# Substitutions in a nanobody against a WYL domain-containing protein

The target is a WYL domain-containing protein from Deferribacterales, and the sequence used here may be a single domain of it.

Target sequence: MLLNLHERVRVGAVFDSSPKPVWFSLSGEKVVVKEICYRWKERSGSDIIHKYTVTDGFNVFELSFSAMDACWYLEAMDEGDGK

The site lies mostly on β-strands, where the target presents Leu2, Tyr38, Trp40, Thr53 and Val60 among charged residues such as Lys34, Glu42, Glu62 and Asp78. It also includes the target's Gly57–Phe58–Asn59 loop, along with Met1 and Asp81 toward the ends of the chain. The binder is a nanobody of 126 residues.

Starting design: QVQLVESGGALVQPGGSLRLSCAASGFTLSNYNVRWYRQAPGKEREWVAAINKSGAYTTYEDSVKGRFTISRDDARNTVYLQMNSLKPEDTAVYYCAAKEFLFDSRGRLLDTYTHWGQGTQVTVSS

Structure prediction before any mutation:
């Protein structure tokens, strides 16, 4: 089941020309990004939102980075059947 | 028709071994991450083990680590759970599951769906 959120999330990222997420915190645990499956940008008013669909190898998550806020958000995740 | 079928569940003595199979029909398991779950009577279903689609990464629930091994054979469209050193607390119905993720054209996560098997009973006698 898909869970749509918009929760501020702590993300470890590598910054080059744009941020590349490497891990994020979920419920006090570190989730390691094994692969960035998709990335794109969206405009929200005057803000540019960097969007990422990532996997830890087993689950898929949608992350965003607001350029104006300099904050990361967890936008969506699969509501698992355990773990 | 998309179907997962578990097999190999049996009655075994403590310390024994079993190998469970999860065979897919109607779709190709090599495109999916696969998980094993179990549910004991009166308890919630709990995750046991997972294997990614390439087979390079596996992970286990702490209580089964070192005793259970998940593997895949994509040529047979099948995932296995080798269970060694079985204990009475391993008694449960075991389910395999393949999780499907649906994306729009840009890559936004739109939906998820889990294909479940019917389960196979494992009983470890005390």
């Amino acid at each position: 089941m898909l869970l749509n959120l918009h929760e501020r999330v702590r993300v470890g990222a590598v910054f080059d020309s744009s941020p590349k997420p490497v891990w994020f915190s979920l419920s006090g645990e570190k989730v390691v990004v094994k692969e960035i499956c998709y990335r794109w940008k969206e405009r929200s008013g005057s803000d540019i939102i960097h969007k990422y669909t990532v996997t830890d190898g087993f689950n898929v998550f949608e992350l965003s980075f607001s350029a104006m806020d300099a904050c990361w958000y967890l936008e969506a995740m699969d509501e698992g059947d355990g773990k | 028709q998309v179907q997962l079928v578990e097999s190999g569940g049996a009655l075994v003595q403590p310390g024994g071994s079993l190998r469970l199979s999860c065979a897919a029909s109607g779709f190709t398991l090599s495109n999916y991450n696969v998980r094993w779950y179990r549910q004991a009577p009166g308890k919630e279903r709990e995750w046991v083990a997972a294997i990614n689609k390439s087979g390079a990464y596996t992970t286990y629930e702490d209580s089964v680590k070192g005793r259970f091994t998940i593997s895949r054979d994509d040529a047979r469209n099948t995932v296995y759970l080798q269970m060694n050193s079985l204990k009475p607390e391993d008694t449960a119905v075991y389910y395999c599951a393949a999780k499907e993720f649906l994306f729009d054209s840009r890559g936004r996560l739109l939906d998820t769906y889990t294909h479940w098997g019917q389960g196979t009973q494992v009983t470890v006698s005390s």

Residues are numbered sequentially along each chain, not by an antibody scheme. All structures and binding outcomes here are computed predictions, not measurements. Each variant is built on the current lead, which at first is the starting design.

## Leu109 to Phe

In CDR3, Leu109 rests against the target's Leu2 and Val60, and its backbone hydrogen-bonds to target Glu62. If we introduce Phe, what we see is far looser predicted binding, so Leu stays. The variant has no reliable placement on the target, possibly because the ring is too bulky for this spot.

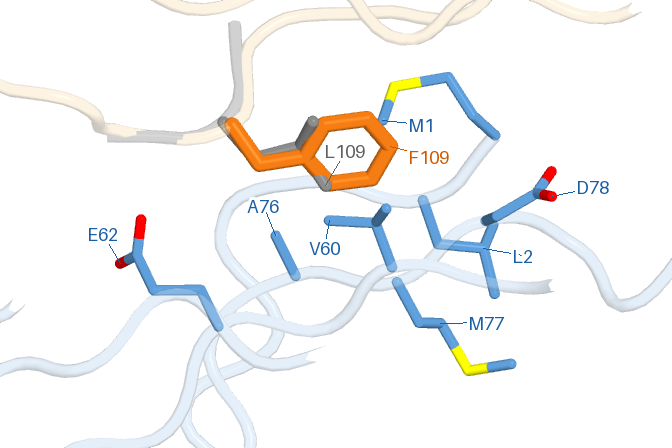
Leu109 to Phe, with the old side chain gray, the new one orange, and target residues including Leu2, Val60 and Glu62 blue. These views use one predicted model apiece and draw its polar contacts as dashes; only those that persist from model to model count as bonds in the text.

## Phe101 to Ile

Phe101 of CDR3 lies across the target's Asn59, Val60 and Asp78. For the Ile variant, the modelled interface binds about the same, and the current lead is kept. Ile holds on to target Val60 alone, and framework Trp116 loses contact with target Asp81. Hydrophobic cover over that valine may be the main job of this position.

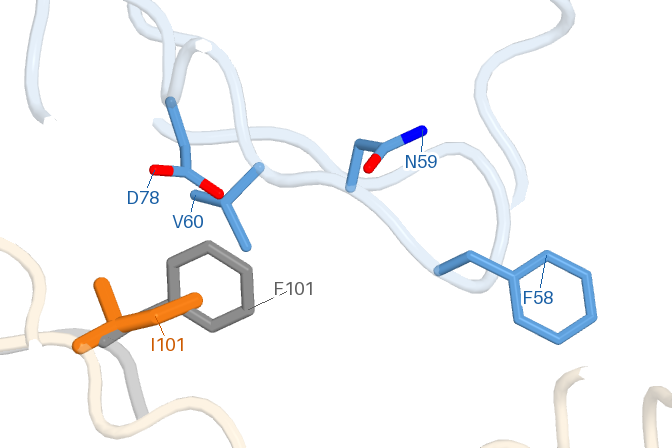
Phe101 to Ile, with target Phe58, Asn59, Val60 and Asp78.

## Gly107 to Val

Gly107 in CDR3 makes a backbone hydrogen bond to target Thr53. For the Val variant, we'd expect binding to be much weaker than the current lead's, so Gly remains. No dependable bound structure emerges. A branched side chain may crowd the target or disfavor a loop shape that glycine adopts easily.

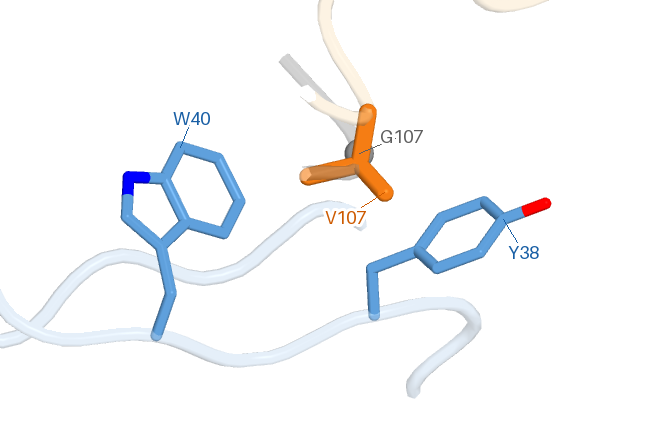
Gly107 to Val, beside target Tyr38 and Trp40.

## Asn33 to Phe

Asn33 in CDR1 hydrogen-bonds to the backbone of target Phe58. Judged against the current lead, Asn33 to Phe confers improved predicted binding and is carried forward.

The new ring lies against the target's Gly57 and Phe58. Binder Arg35 also gains a salt bridge to target Asp81, and binder Asn52 meets target Gly57. Burying more of this loop plausibly outweighs the lost hydrogen bond.

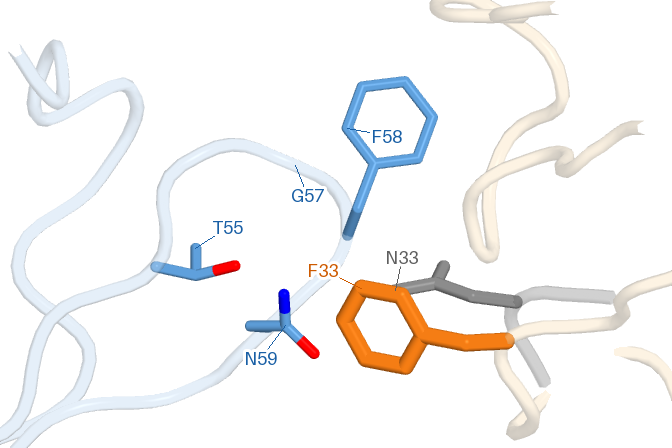
Asn33 to Phe, with target Thr55, Gly57, Phe58 and Asn59.

## Leu110 to Ile

Leu110 of CDR3 only grazes target Leu2. The Ile variant's predicted affinity stays roughly level with the current lead's, and it is not adopted. Ile makes the same marginal contact, as might be expected for a swap of isomers at the interface's edge. The salt bridge from binder Arg35 to target Asp81 disappears at no evident cost.

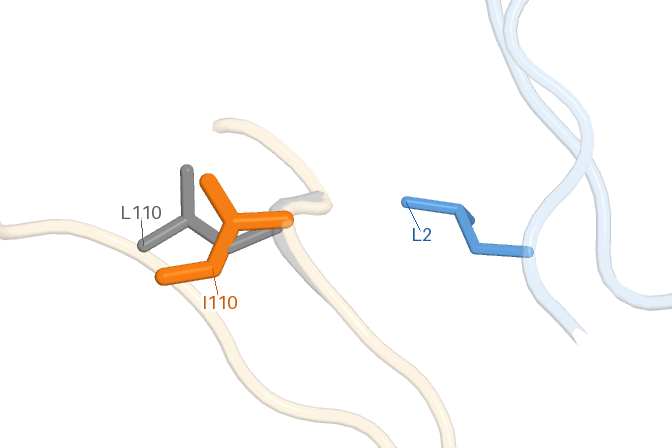
Leu110 to Ile, near target Leu2.

## Lys99 to His

Lys99 in CDR3 lies against target Asp78 and forms salt bridges with both it and target Asp81. If we introduce His, the prediction is much looser binding, so Lys stays. The resulting complex is too uncertain to read contacts from. Histidine is shorter and mostly uncharged at neutral pH, which probably makes it a poor partner for two carboxylates.

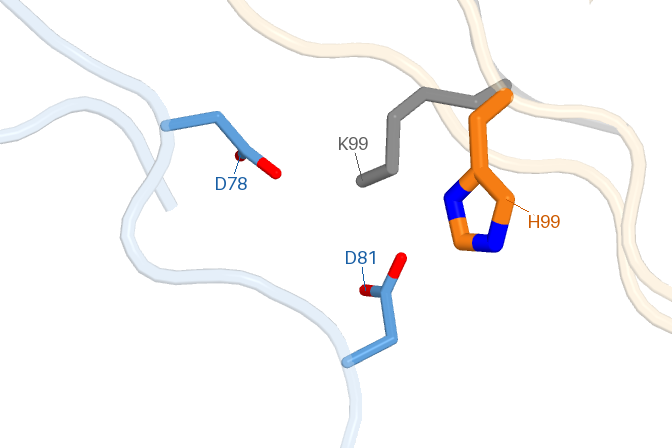
Lys99 to His, laid onto the earlier design's pose, with target Asp78 and Asp81.

## Arg108 to Ser

Arg108 of CDR3 contacts the target's Trp40 and forms salt bridges with its Glu42 and Glu62, but also sits near its positively charged Lys51. For the Ser variant, the computed interface binds much as before, and the current lead is unchanged.

Ser still touches target Trp40 and hydrogen-bonds to target Glu62. Binder Arg106 trades its hydrogen bond to the backbone of target Lys41 for a salt bridge with target Glu42. That exchange, with the relief of charge repulsion, may make up for the missing arginine.

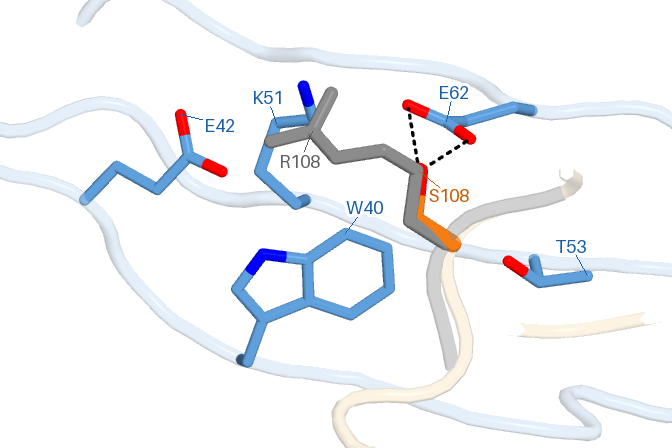
Arg108 to Ser, with target Trp40, Glu42, Lys51 and Glu62.

## Asn52 to Asp

In CDR2, Asn52 sits against target Gly57. For the Asp variant, we'd expect binding to be stronger than the current lead's, and it takes over as lead with Phe33 retained. Asp only brushes target Gly57 and gains no new partner, so the contacts do not explain the improvement.

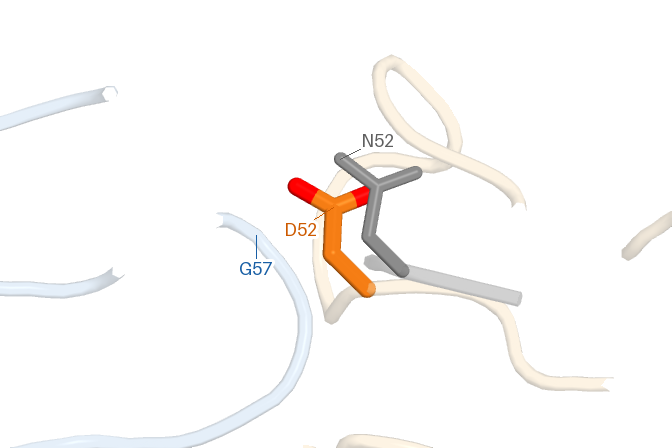
Asn52 to Asp, near target Gly57.

## Phe103 to Trp

Phe103 of CDR3 covers a patch formed by the target's Tyr38, Thr53 and Val60. Judged against the current lead, Trp confers diminished predicted binding and is dropped. It reaches the same residues, and binder Thr112 gains a contact with target Leu2. The contacts show no clear cause, though the larger ring may fit the patch less comfortably.

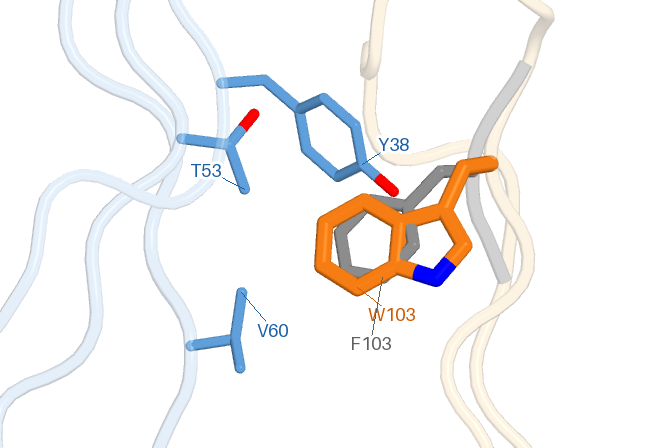
Phe103 to Trp, with target Tyr38, Thr53 and Val60.

## Thr112 to Leu

Thr112 in CDR3 touches target Asp78 and hydrogen-bonds to it. The Leu variant's computed affinity sinks far below the current lead's, so Thr is kept.

Leu contacts the target's Met1, Leu2 and Asp78, but the hydrogen bond is gone, and binder Thr114 and Trp116 both let go of target Asp81. Replacing a hydroxyl with nonpolar bulk beside a carboxylate likely costs more than the added contact returns.

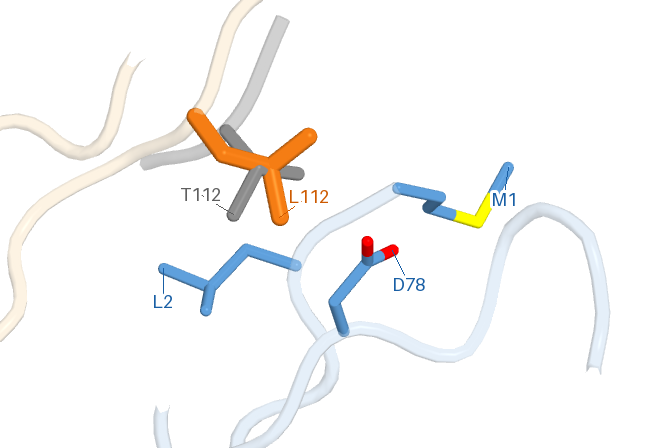
Thr112 to Leu, with target Met1, Leu2 and Asp78.

## Phe101 to Arg

In the current lead, Phe101 contacts the target's Asn59 and Val60. If we introduce Arg, what we see is far looser modelled binding, and the substitution is discarded. The variant finds no convincing bound arrangement. Although target Asp78 is nearby, a charged group seems unable to supply the hydrophobic cover that Phe and Ile both give.

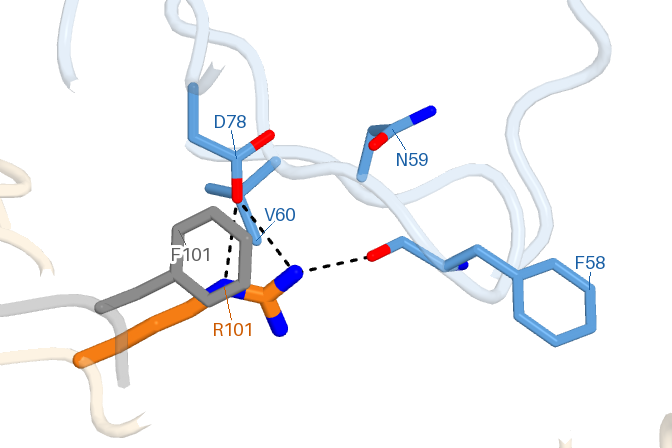
Phe101 to Arg, with target Phe58, Asn59, Val60 and Asp78.

## Phe33 to Thr

Phe33 in CDR1 now leans on the target's Phe58 and Val60. For the Thr variant, the interface is predicted to bind worse, so Phe stays.

Thr keeps only target Phe58, while binder Trp47, Tyr57 and Arg35 lose their links to target Phe58, Gly57 and Asp81, respectively. New contacts elsewhere, including a salt bridge from binder Asp52 to target Lys34, do not compensate. The large ring may help seat its neighbors around the target loop.

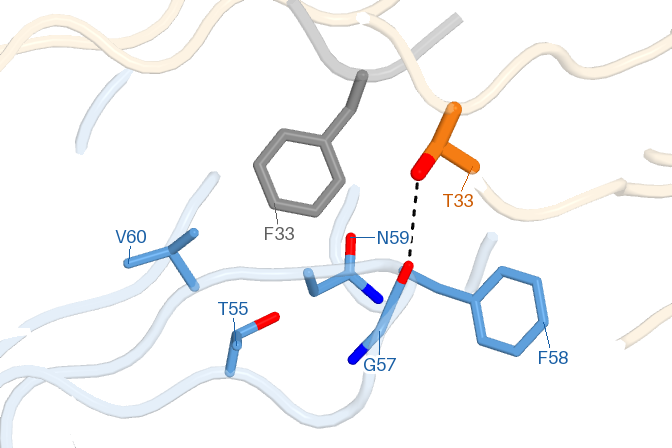
Phe33 to Thr, with target Gly57, Phe58, Asn59 and Val60.

## Phe101 to Asp

This substitution puts a carboxylate where CDR3's Phe101 meets target Asn59 and Val60. We'd expect the variant's binding to be far weaker than the current lead's, and it is set aside.

Asp touches the target's Val60 and Asp78, bringing two negative charges together. Nearby contacts shift, with binder Lys99 gaining hydrogen bonds to the target loop and binder Trp47 leaving it. Repulsion may contribute, but since Arg also fares badly, lost hydrophobic character is the likelier common cause.

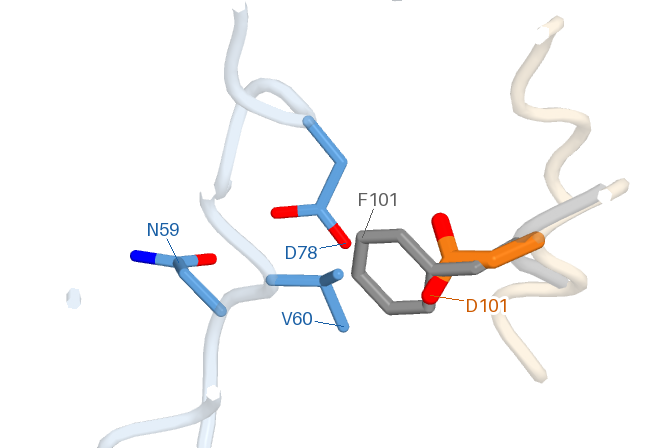
Phe101 to Asp, with target Asn59, Val60 and Asp78.

## Phe103 to Glu

The ring of binder Phe103 spans target Tyr38, Thr53 and Val60. Judged against the current lead, Glu confers greatly diminished binding in the prediction, so Phe remains. The variant cannot be placed on the target with any certainty. Burying a charge against this uncharged patch is probably expensive.

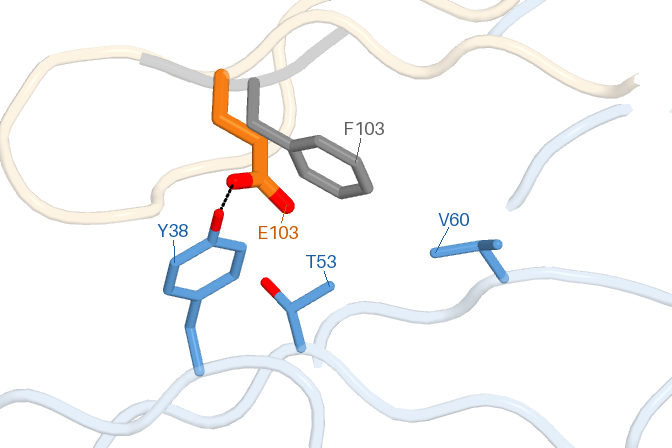
Phe103 to Glu, with target Tyr38, Thr53 and Val60.

## Thr112 to Glu

Binder Thr112 offers target Asp78 a small, neutral hydrogen-bonding partner. The Glu variant's predicted affinity falls below the current lead's, and Thr is retained.

Glu hydrogen-bonds to the backbone of target Met1 but brings its charge close to target Asp78, and binder Arg35 loses its salt bridge to target Asp81. Together with the Leu result, this suggests that the position suits a compact hydrogen-bond donor.

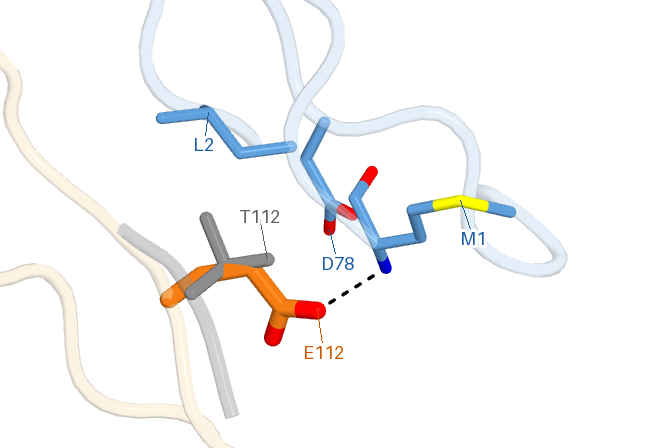
Thr112 to Glu, with target Met1, Leu2 and Asp78.

## Arg35 to Gln

Arg35 of CDR1 lies against target Phe58, hydrogen-bonds to that residue's backbone and to target Asn59, and pairs with target Asp81. If we introduce Gln, we see looser predicted binding, so Arg stays.

Gln makes only glancing contact with target Phe58, and binder Tyr37, Trp47 and Tyr57 lose contacts too. The shorter, neutral side chain apparently cannot reproduce arginine's network around the loop.

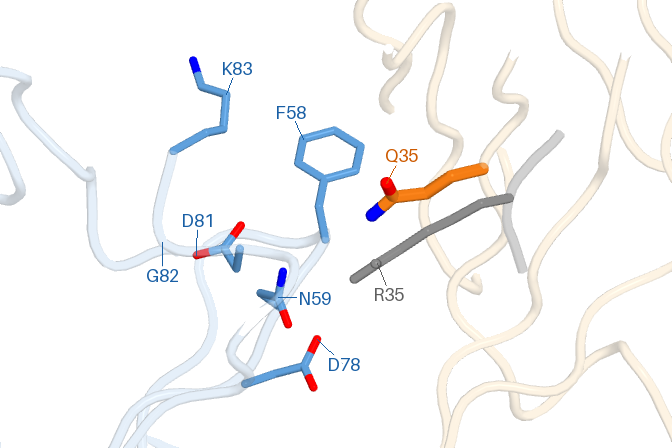
Arg35 to Gln, with target residues including Phe58, Asn59 and Asp81.

## Gly107 to Tyr

Binder Gly107 engages target Thr53 through its backbone alone. For the Tyr variant, the modelled interface binds far worse, and Gly is kept.

Tyr preserves that hydrogen bond and adds contacts with the target's Tyr38 and Trp40. However, binder Arg106 loses its hold on target Trp40 and Lys41, and binder Arg108 loses its salt bridge to target Glu62. As with Val, a side chain here seems to disturb how CDR3 lies on the strands.

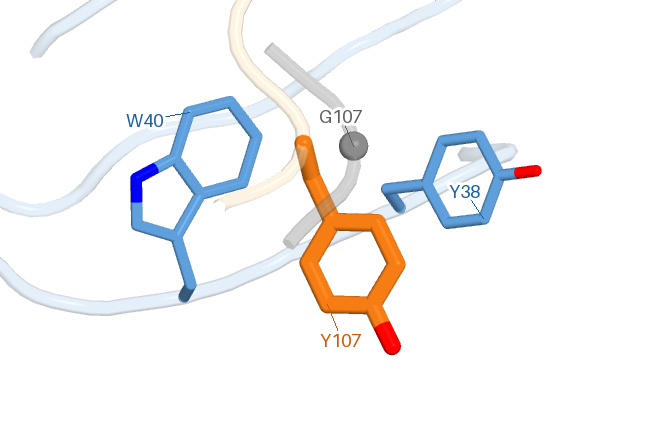
Gly107 to Tyr, beside target Tyr38 and Trp40.

## Phe103 to Ser

Here a small polar residue replaces the CDR3 ring that covers target Tyr38, Thr53 and Val60. For this variant, we'd expect much weaker binding than the current lead's, and it is not adopted.

Ser scarcely reaches target Tyr38, and contacts elsewhere rearrange, with binder Leu109 losing target Ala76. Taken with Trp and Glu, the result suggests that both the size and the nonpolar surface of Phe matter.

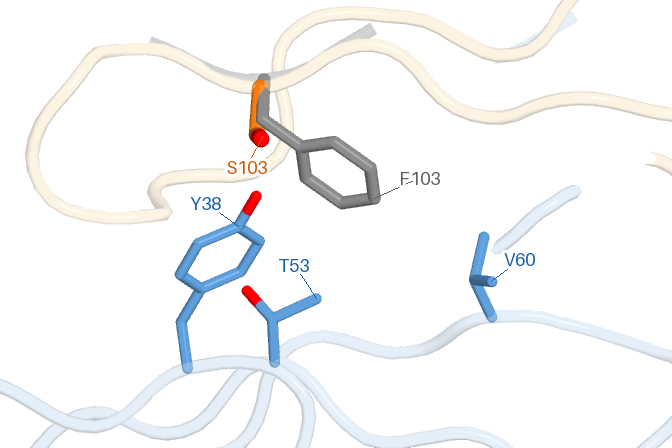
Phe103 to Ser, with target Tyr38, Thr53 and Val60.

## Ser54 to Asp

Ser54 in CDR2 has no consistent contact with the target. The Asp variant's predicted affinity rises above the current lead's, and the substitution is carried forward. Asp finds no stable partner either, and the hydrogen bond from binder Thr114 to target Asp81 is lost. The contacts leave this gain unexplained.

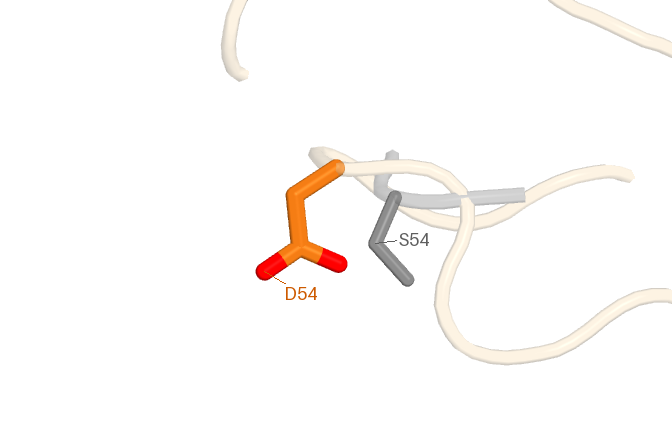
Ser54 to Asp, with no target residue close enough to be drawn.

## The resulting design

The best design combines Asn33 to Phe, Asn52 to Asp and Ser54 to Asp. It is predicted to bind far better than the starting design, and its interface is modelled with confidence.

Final sequence: QVQLVESGGALVQPGGSLRLSCAASGFTLSNYFVRWYRQAPGKEREWVAAIDKDGAYTTYEDSVKGRFTISRDDARNTVYLQMNSLKPEDTAVYYCAAKEFLFDSRGRLLDTYTHWGQGTQVTVSS

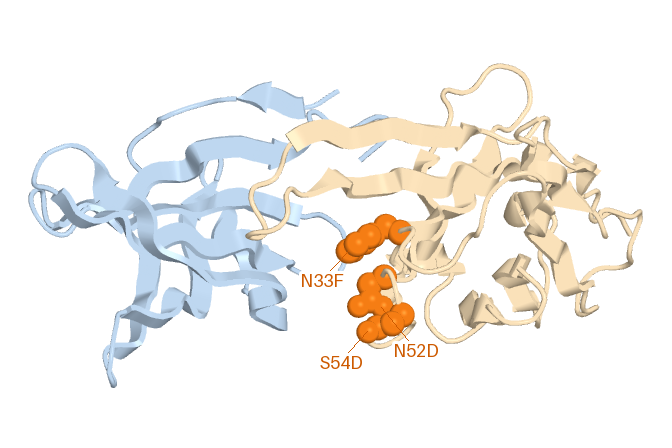
The whole final complex, with the target pale blue, the binder pale orange, and side chains that differ from the start as orange spheres.

## What this target wants from a binder

The predictions favor hydrophobic CDR3 side chains gathered around target Val60: Phe or Ile at binder position 101, Phe at 103 and Leu at 109. They also favor Gly at 107, whose backbone bonds to target Thr53. Target Asp78 is best served by the positive charge of binder Lys99 and the small hydroxyl side chain of binder Thr112. Binder positions 108 and 110 are more forgiving, accepting Ser and Ile respectively.

At the target's Phe58 loop, the predictions favor an aromatic ring at binder position 33 and the long, hydrogen-bonding Arg at 35. They prefer Asp at CDR2 positions 52 and 54 as well, although no direct contact accounts for it.

The changes to avoid, by these predictions, are charge at binder position 101, an acidic or small polar residue at 103, larger rings at 103 or 109, bulk at 107, loss of the basic side chains at 35 and 99, and a larger nonpolar or acidic residue at 112. Extra contacts alone are a poor guide, since Tyr at 107 and Leu at 112 each touch more of the target while their neighbors lose their hold.